The target is a DUF411 domain protein from Campylobacter.

Target sequence: MKIISLLSAAAIFSTMAFASNIEVYKSPECGCCGNWSKVMKSEGFNVVEYKTNEIMDVKRGAKVPGELSSCHTGLIDGYVIEGHVPADEVKRLLSQKPKDIIGISTPAMPLGSPGMEQDGIEDTYDVIAFYKDGSQKVWATYKGAKKIK

Starting binder: DKMLREMEEQLLNMEKQISKYYEEGIKGAKNEEERKIAIEVLKLMKSMYKGFAKLYEKLLKIRLKKKKKKNQ

The predicted pose of the binder on its target:
Amino acid sequence: MKIISLLSAAAIFSTMAFASNIEVYKSPECGCCGNWSKVMKSEGFNVVEYKTNEIMDVKRGAKVPGELSSCHTGLIDGYVIEGHVPADEVKRLLSQKPKDIIGISTPAMPLGSPGMEQDGIEDTYDVIAFYKDGSQKVWATYKGAKKIK
Amino acid sequence: DKMLREMEEQLLNMEKQISKYYEEGIKGAKNEEERKIAIEVLKLMKSMYKGFAKLYEKLLKIRLKKKKKKNQ
């Protein structure tokens, strides 16, 4: 149904009055996307998953820059959460409520990020904020599950 | 633009392959040797993805620059 993007925005807006849901759009066969959803649920978020073969349309509609793309796209409170973003950074974004940020992204699928955990292996990666004016800035830096900046 | 759309589809396909390989190759490894090999393969796959994404971004910028000149 083509009303999902509008209803998703409306649904996010509606739940801001009572509770917020993360709406996660993923390809049907993305296992690591489901792992991320489980991590977010354990951190206190309500998560609703939508399986779609048109994930690139979702990313374009959400204005996710191609170089910041990951395996799934989350929407919460009017913000875009692209990929395996650590829960604390989602919480910080929602607490700060910045008006100039479209969203934050953990590009690709870093090993050790939420939902990509692997014993003994921890990538160092940035979480990148992308802005309405087209600029990008480092939002946080992690090694695996540990914030280092 | 047909080329850019094809590159977008390839980015999606690479994402699907990386996710599948993480689940099947690393988490499904039968022993430590297989796991070590799978990790190196996944590192290569991620590096290739990053390179392709950078190329896509460069070509998109070139296309937008041509569009801007045409509209002037």
């Amino acid at each position: 149904m083509k009303i999902i993007s509008l209803l998703s925005a409306a649904a996010i807006f509606s739940t801001m009055a009572f509770a917020s849901n993360i709406e996660v759009y993923k390809s049907p066969e993305c296992g690591c996307c489901g792992n991320w959803s489980k991590v977010m649920k354990s951190e206190g978020f309500n998560v609703v998953e939508y399986k779609t073969n048109e994930i690139m349309d979702v990313k374009r509609g959400a204005k996710v820059p191609g170089e910041l793309s990951s395996c799934h796209t989350g929407l919460i409170d009017g913000y875009v959460i692209e990929g395996h973003v650590p829960a604390d950074e989602v919480k910080r974004l929602l607490s700060q409520k910045p008006k100039d940020i479209i969203g934050i992204s953990t590009p690709a699928m870093p090993l050790g990020s939420p939902g990509m955990e692997q014993d003994g292996i921890e990538d160092t990666y940035d979480v990148i904020a992308f802005y309405k004016d087209g600029s990008q800035k480092v939002w946080a830096t992690y090694k695996g599950a540990k914030k280092i900046k | 633009d047909k080329m850019l759309r094809e590159m977008e589809e390839q980015l999606l396909n690479m994402e699907k392959q990386i996710s599948k390989y993480y689940e099947e190759g690393i988490k499904g490894a039968k022993n430590e040797e297989e796991r070590k090999i799978a990790i190196e393969v996944l590192k290569l796959m991620k590096s290739m993805y990053k390179g392709f994404a950078k190329l896509y971004e460069k070509l998109l910028k070139i296309r937008l620059k041509k569009k801007k000149k045409k509209n002037q």

Every structure and outcome here comes from a computer prediction, not from an experiment.

The binder with Leu12 to Lys and Glu57 to Tyr is predicted to bind less avidly than the starting design. The swaps sit on helix 1 and helix 2 respectively. Neither version is placed reliably on the target, so contacts can't explain the drop, and the start remains the working design.

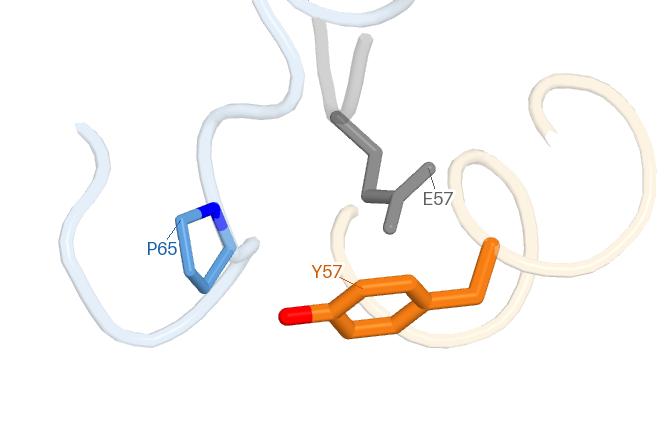
Glu57 to Tyr with target Pro65, the old binder laid onto the new pose, showing the old side chain in gray, the new in orange and the target in blue. In every panel, a dashed line is a polar contact in that particular model; the discussion ignores those that don't recur across predictions.

With Ser19 to Ala on helix 1 and Tyr56 to Phe on helix 2, predicted binding is reduced. Each swap removes a hydroxyl, but without a trustworthy pose there is no telling whether either touched the target. Both swaps are dropped.

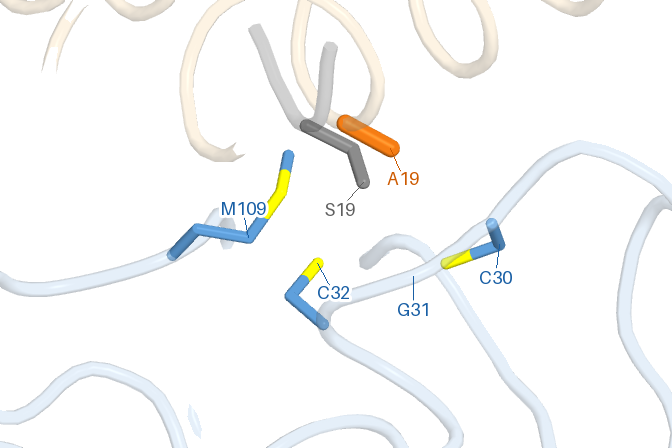
Ser19 to Ala, with target Cys30, Gly31, Cys32 and Met109.

The variant with Glu15 to Asn and Tyr49 to Phe seems, in the model, to bind far more strongly than the working design. A well-defined pose appears. On helix 1, Asn15 hydrogen-bonds to the backbone and side chain of target Ser69 and rests against target Ser70 and Met109. On helix 2, Phe49 lies against target Ala108. A short neutral amide plausibly suits the serine loop, and a plain ring the alanine's methyl, though this step can't divide the credit. The pair enters the working design.

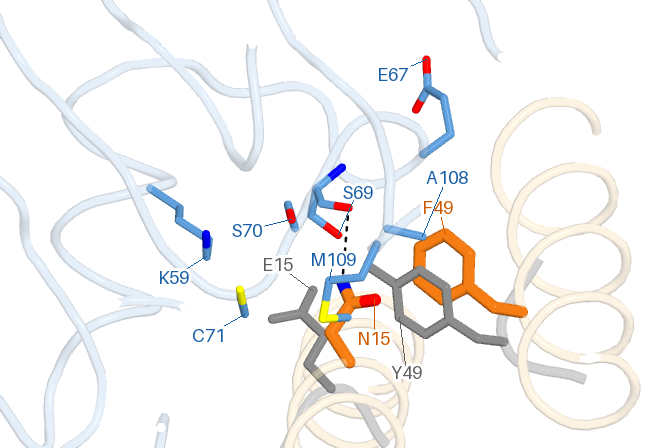
Glu15 to Asn and Tyr49 to Phe, with target residues including Ser69, Ser70, Ala108 and Met109.

Consider Asn15 to Leu with Glu23 to Ala, both on helix 1. Computed affinity is lowered. Leu15 stays in place but cannot hydrogen-bond to target Ser69. Ala23 gives up the glutamate's contact with target Gly31 and its hydrogen bonds to the target's Cys32 backbone and Asn35. Elsewhere, binder Lys27 gains a bond to the target's Glu117 backbone, while binder Arg5 and Tyr56 lose contacts. The missing polar bonds are a likely cause, and neither swap is kept.

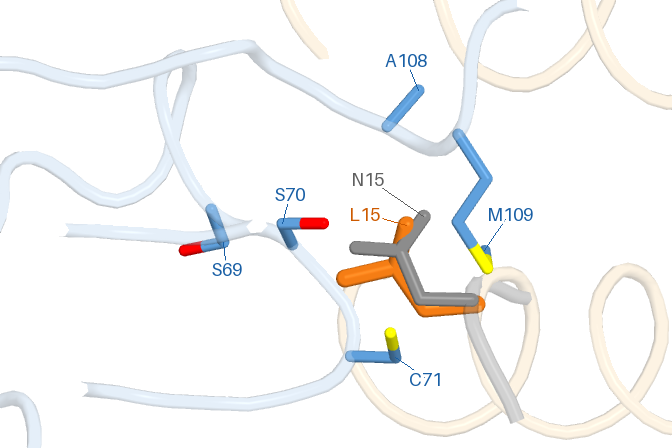
Asn15 to Leu, with target Ser69, Ser70, Cys71, Ala108 and Met109.

Basically, Ile39 to Lys plus Phe49 to Tyr pushes predicted binding sharply downward. These helix 2 positions had made nonpolar contacts with target Ile121 and Ala108, and now the pose becomes uncertain. A charge and a hydroxyl may be unwelcome on those surfaces, though either could be responsible. The working design stands.

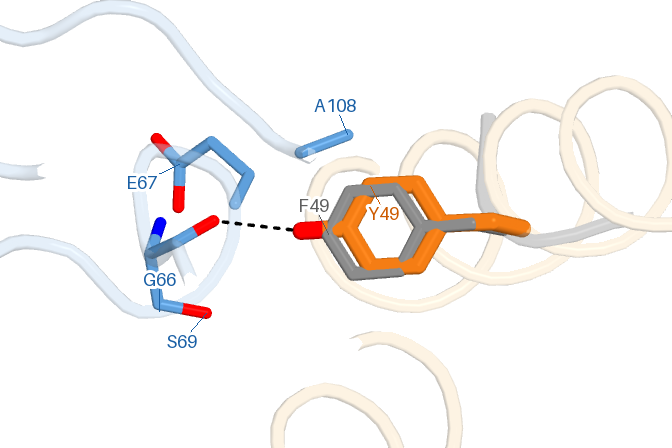
Phe49 to Tyr, with target Gly66, Glu67, Ser69 and Ala108.

Tyr22 to Asp with Arg35 to Asn gets flagged for a large predicted affinity loss. Tyr22, on helix 1, had lain against target Leu111 and Met116 and hydrogen-bonded to the target's Glu117 backbone. Arg35, on helix 2, only grazed target Gln118 and Asp119. The variant has no dependable pose and is discarded, with the lost ring the likelier culprit.

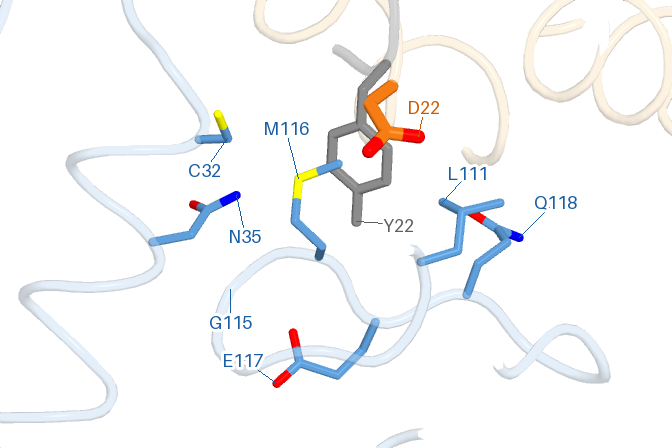
Tyr22 to Asp, the variant laid onto the earlier pose, with target residues including Leu111, Met116 and Glu117.

The binder with Glu9 to Asp and Phe49 to Tyr is expected to bind far less avidly than the working design. Asp9, on helix 1, keeps the salt bridge to target Arg60. Tyr49 still meets target Ala108 and adds hydrogen bonds to target Ser69. Binder Ser19 picks up target Met109, while binder Glu8 leaves target Met56. These contacts don't explain so large a fall. One possibility is that stripping water from the hydroxyl costs more than its new bonds repay. Neither swap stays.

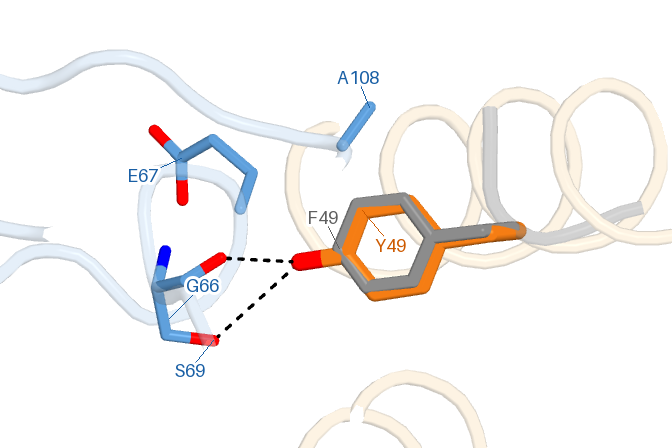
Phe49 to Tyr, shown with target Gly66, Glu67, Ser69 and Ala108.

With Arg5 to Gln and Glu9 to Lys applied, modelled binding is reduced. Early in helix 1, Arg5 had made a backbone hydrogen bond to target Arg60 despite their like charges, whereas Gln5 only brushes it. Lys9 trades the salt bridge with that arginine for contact with target Met56. Reversing the charge probably costs more than removing Arg5 relieves, and the pair is set aside.

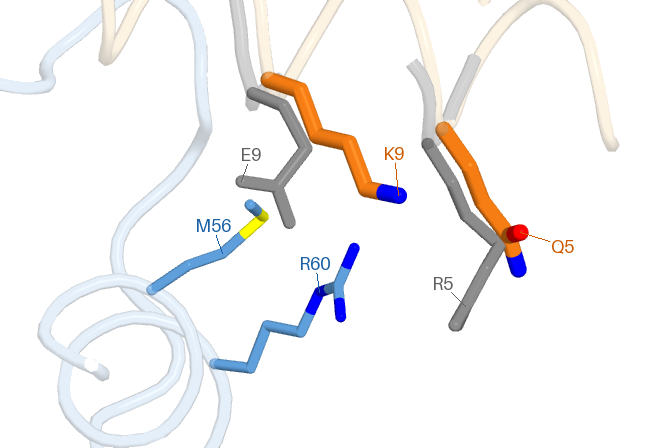
Glu9 to Lys and Arg5 to Gln, with target Met56 and Arg60.

It seems from the prediction that the variant with Glu8 to Leu and Arg35 to Tyr binds much less strongly. Glu8, on helix 1, had leaned on target Met56 and formed a salt bridge with target Arg60, which leucine cannot do. Since binder Arg35 was peripheral, the lost acid is the more natural suspect, but there is no reliable new pose to check. The working design is unchanged.

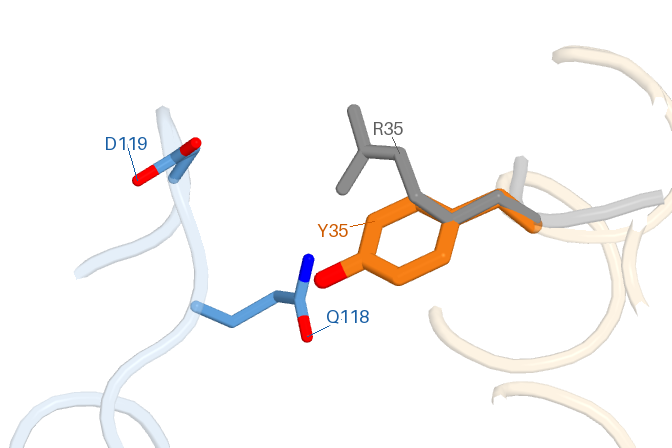
Arg35 to Tyr, the variant laid onto the earlier pose, with target Gln118 and Asp119.

Take Asn15 to Tyr together with Tyr22 to Asn. Predicted affinity is greatly lowered, and the binder no longer settles into a clear position. A bulky ring replaces the amide that bonded to target Ser69, and a small amide replaces the ring that covered target Leu111 and Met116. The two sites appear to need different chemistry, so the exchange is not carried forward.

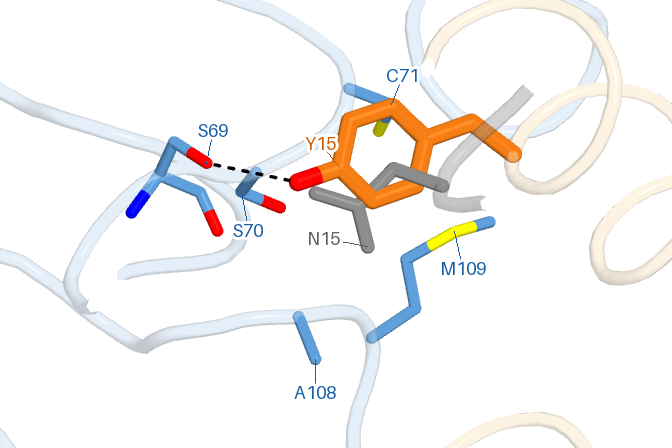
Asn15 to Tyr, with target Ser69, Ser70, Cys71, Ala108 and Met109.

Tyr22 to Ser plus Ile39 to Val pushes computed binding a long way down. Val39 still reaches target Ile121, but Ser22 only skims target Met116, without the tyrosine's contacts to target Leu111 and Glu117. Binder Arg5 also loses its backbone bond to target Arg60. The step is rejected. Every small polar replacement for Tyr22 has accompanied a large loss, which suggests the ring matters, although none is tested alone.

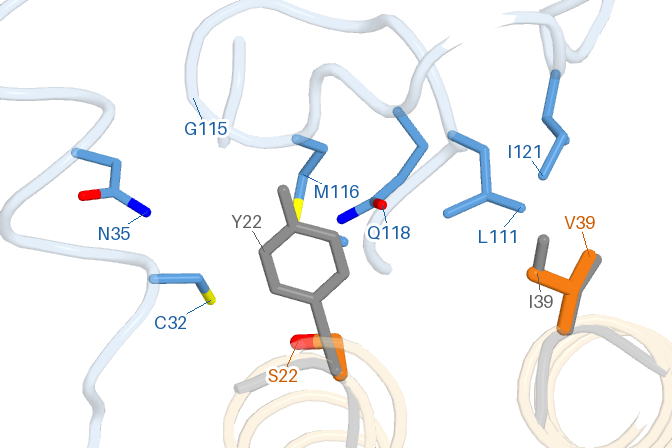
Tyr22 to Ser and Ile39 to Val, with target residues including Leu111, Met116 and Ile121.

The flag on Glu8 to Leu with Leu11 to Val is a large predicted loss of affinity. The acid that paired with target Arg60 is gone again. Leu11 had rested on target Gly66, and valine is both shorter and less comfortable in a helix. Either swap could contribute, and the pose is too uncertain to say more. Both are dropped.

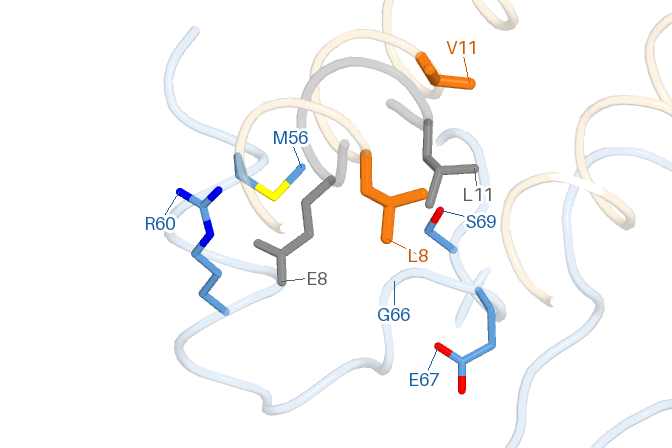
Leu11 to Val and Glu8 to Leu, the variant laid onto the earlier pose, with target residues including Met56, Arg60 and Gly66.

The binder with Phe49 to Ile and Ala53 to Leu should, by the model, bind less avidly than the working design. Ile49 loses the ring's hold on target Ala108, while Leu53, a turn along helix 2, touches target Glu67 as alanine did. Helix 1 contacts shift too: Ser19 gains target Cys32, Arg5 trades its bond to target Arg60 for packing, and Glu8 and Leu11 lose target Met56 and Gly66. The altered shapes may reseat the binder slightly. Neither is kept.

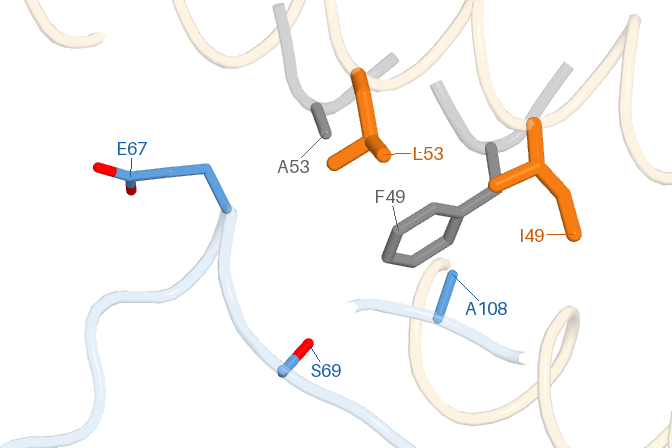
Phe49 to Ile and Ala53 to Leu, with target Glu67, Ser69 and Ala108.

With Lys16 to Met and Glu57 to Ser applied, predicted binding is enhanced. On helix 1, Met16 gives up a salt bridge to target Glu29 and settles against target Cys71. On helix 2, Ser57 keeps contact with target Glu67 without holding a negative charge beside it. Less repulsion, the new nonpolar contact or both could explain the gain. The two swaps join the working design.

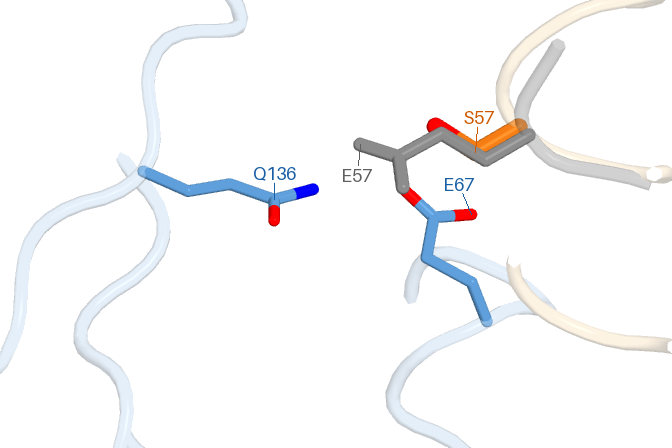
Glu57 to Ser, with target Glu67 and Gln136.

The variant with Ile18 to Met and Lys43 to Arg appears, as modelled, to bind more strongly than the working design. Ile18 on helix 1 touched only target Met109, while the longer methionine also reaches target Ala108. Lys43 on helix 2 had no stable partner, but Arg43 forms a salt bridge with target Asp123. Binder Lys46 gives up its own bridge to that aspartate and lies against target Pro110, and binder Arg5 loses its backbone bond to target Arg60. Fuller coverage of the target's Ala108 to Pro110 loop may be the benefit. Both swaps are carried forward.

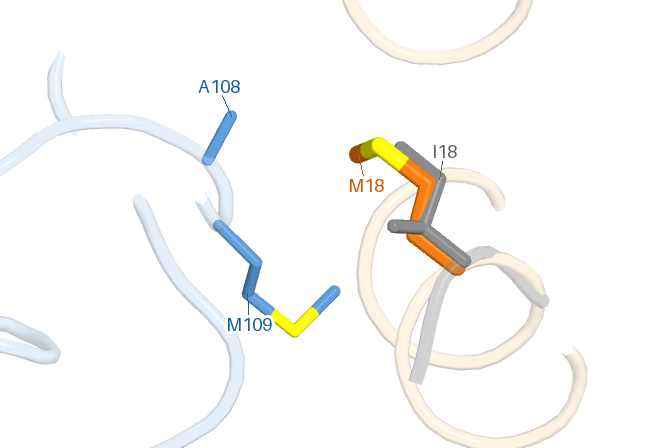
Ile18 to Met, with target Ala108 and Met109.

Consider Leu11 to Lys with Lys46 to Ser. Relative to the working design, expected affinity is much lower. Packing against target Gly66 and Pro110 gives way to glancing contacts. Binder Asn15 loses its hydrogen bonds to target Ser69 and binder Met18 leaves target Ala108, while binder Met16 and Ser19 gain contacts along target Cys30 to Cys32. It looks as though helix 1 slips away from the serine loop, and the swaps are discarded.

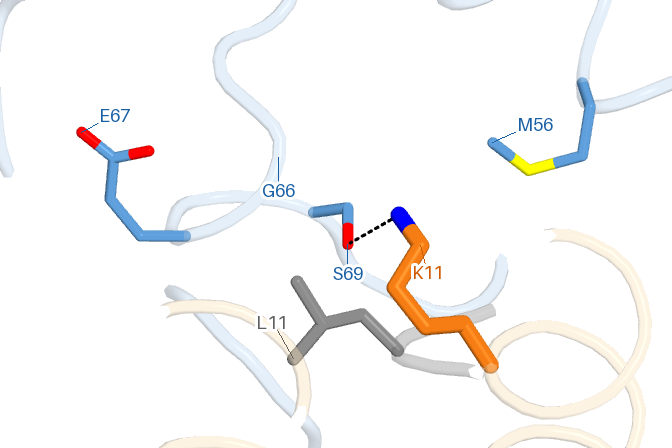
Leu11 to Lys, with target Met56, Gly66, Glu67 and Ser69.

The best design overall carries Glu15 to Asn, Lys16 to Met, Ile18 to Met, Lys43 to Arg, Tyr49 to Phe and Glu57 to Ser. It has a confidently modelled interface and is predicted to bind far better than the start.

Final binder: DKMLREMEEQLLNMNMQMSKYYEEGIKGAKNEEERKIAIEVLRLMKSMFKGFAKLYSKLLKIRLKKKKKKNQ

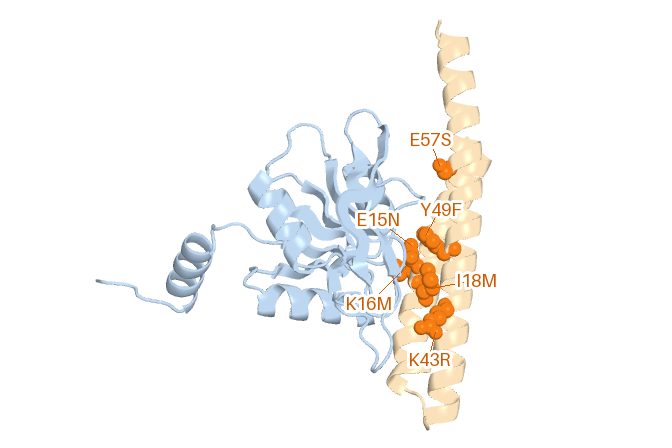
The whole final complex, with the target pale blue, the binder pale orange and side chains that differ from the start as orange spheres.

For this target, the predictions favor a helix 1 with acids at 8 and 9 facing target Arg60, and a small amide at 15 bonding to target Ser69. They favor tyrosine at 22 over target Leu111 and Met116, and glutamate at 23 by target Cys32 and Asn35. Nonpolar side chains fill in between: leucines at 11 and 12 meet target Gly66, Ile55 and Met56, and methionines at 16 and 18 meet target Cys71, Ala108 and Met109.

On helix 2, they favor Ile39 against target Ile121, Arg43 paired with target Asp123, Lys46 along target Pro110, Phe49 on target Ala108, and small neutral residues at 53 and 57 beside target Glu67. Because the swaps come in pairs, each preference is an inference. The changes to avoid appear to be shrinking binder Tyr22, replacing Asn15 with something bulky, restoring the hydroxyl at 49, removing the acids at 8 and 9, and putting lysine at nonpolar positions 11, 12 or 39.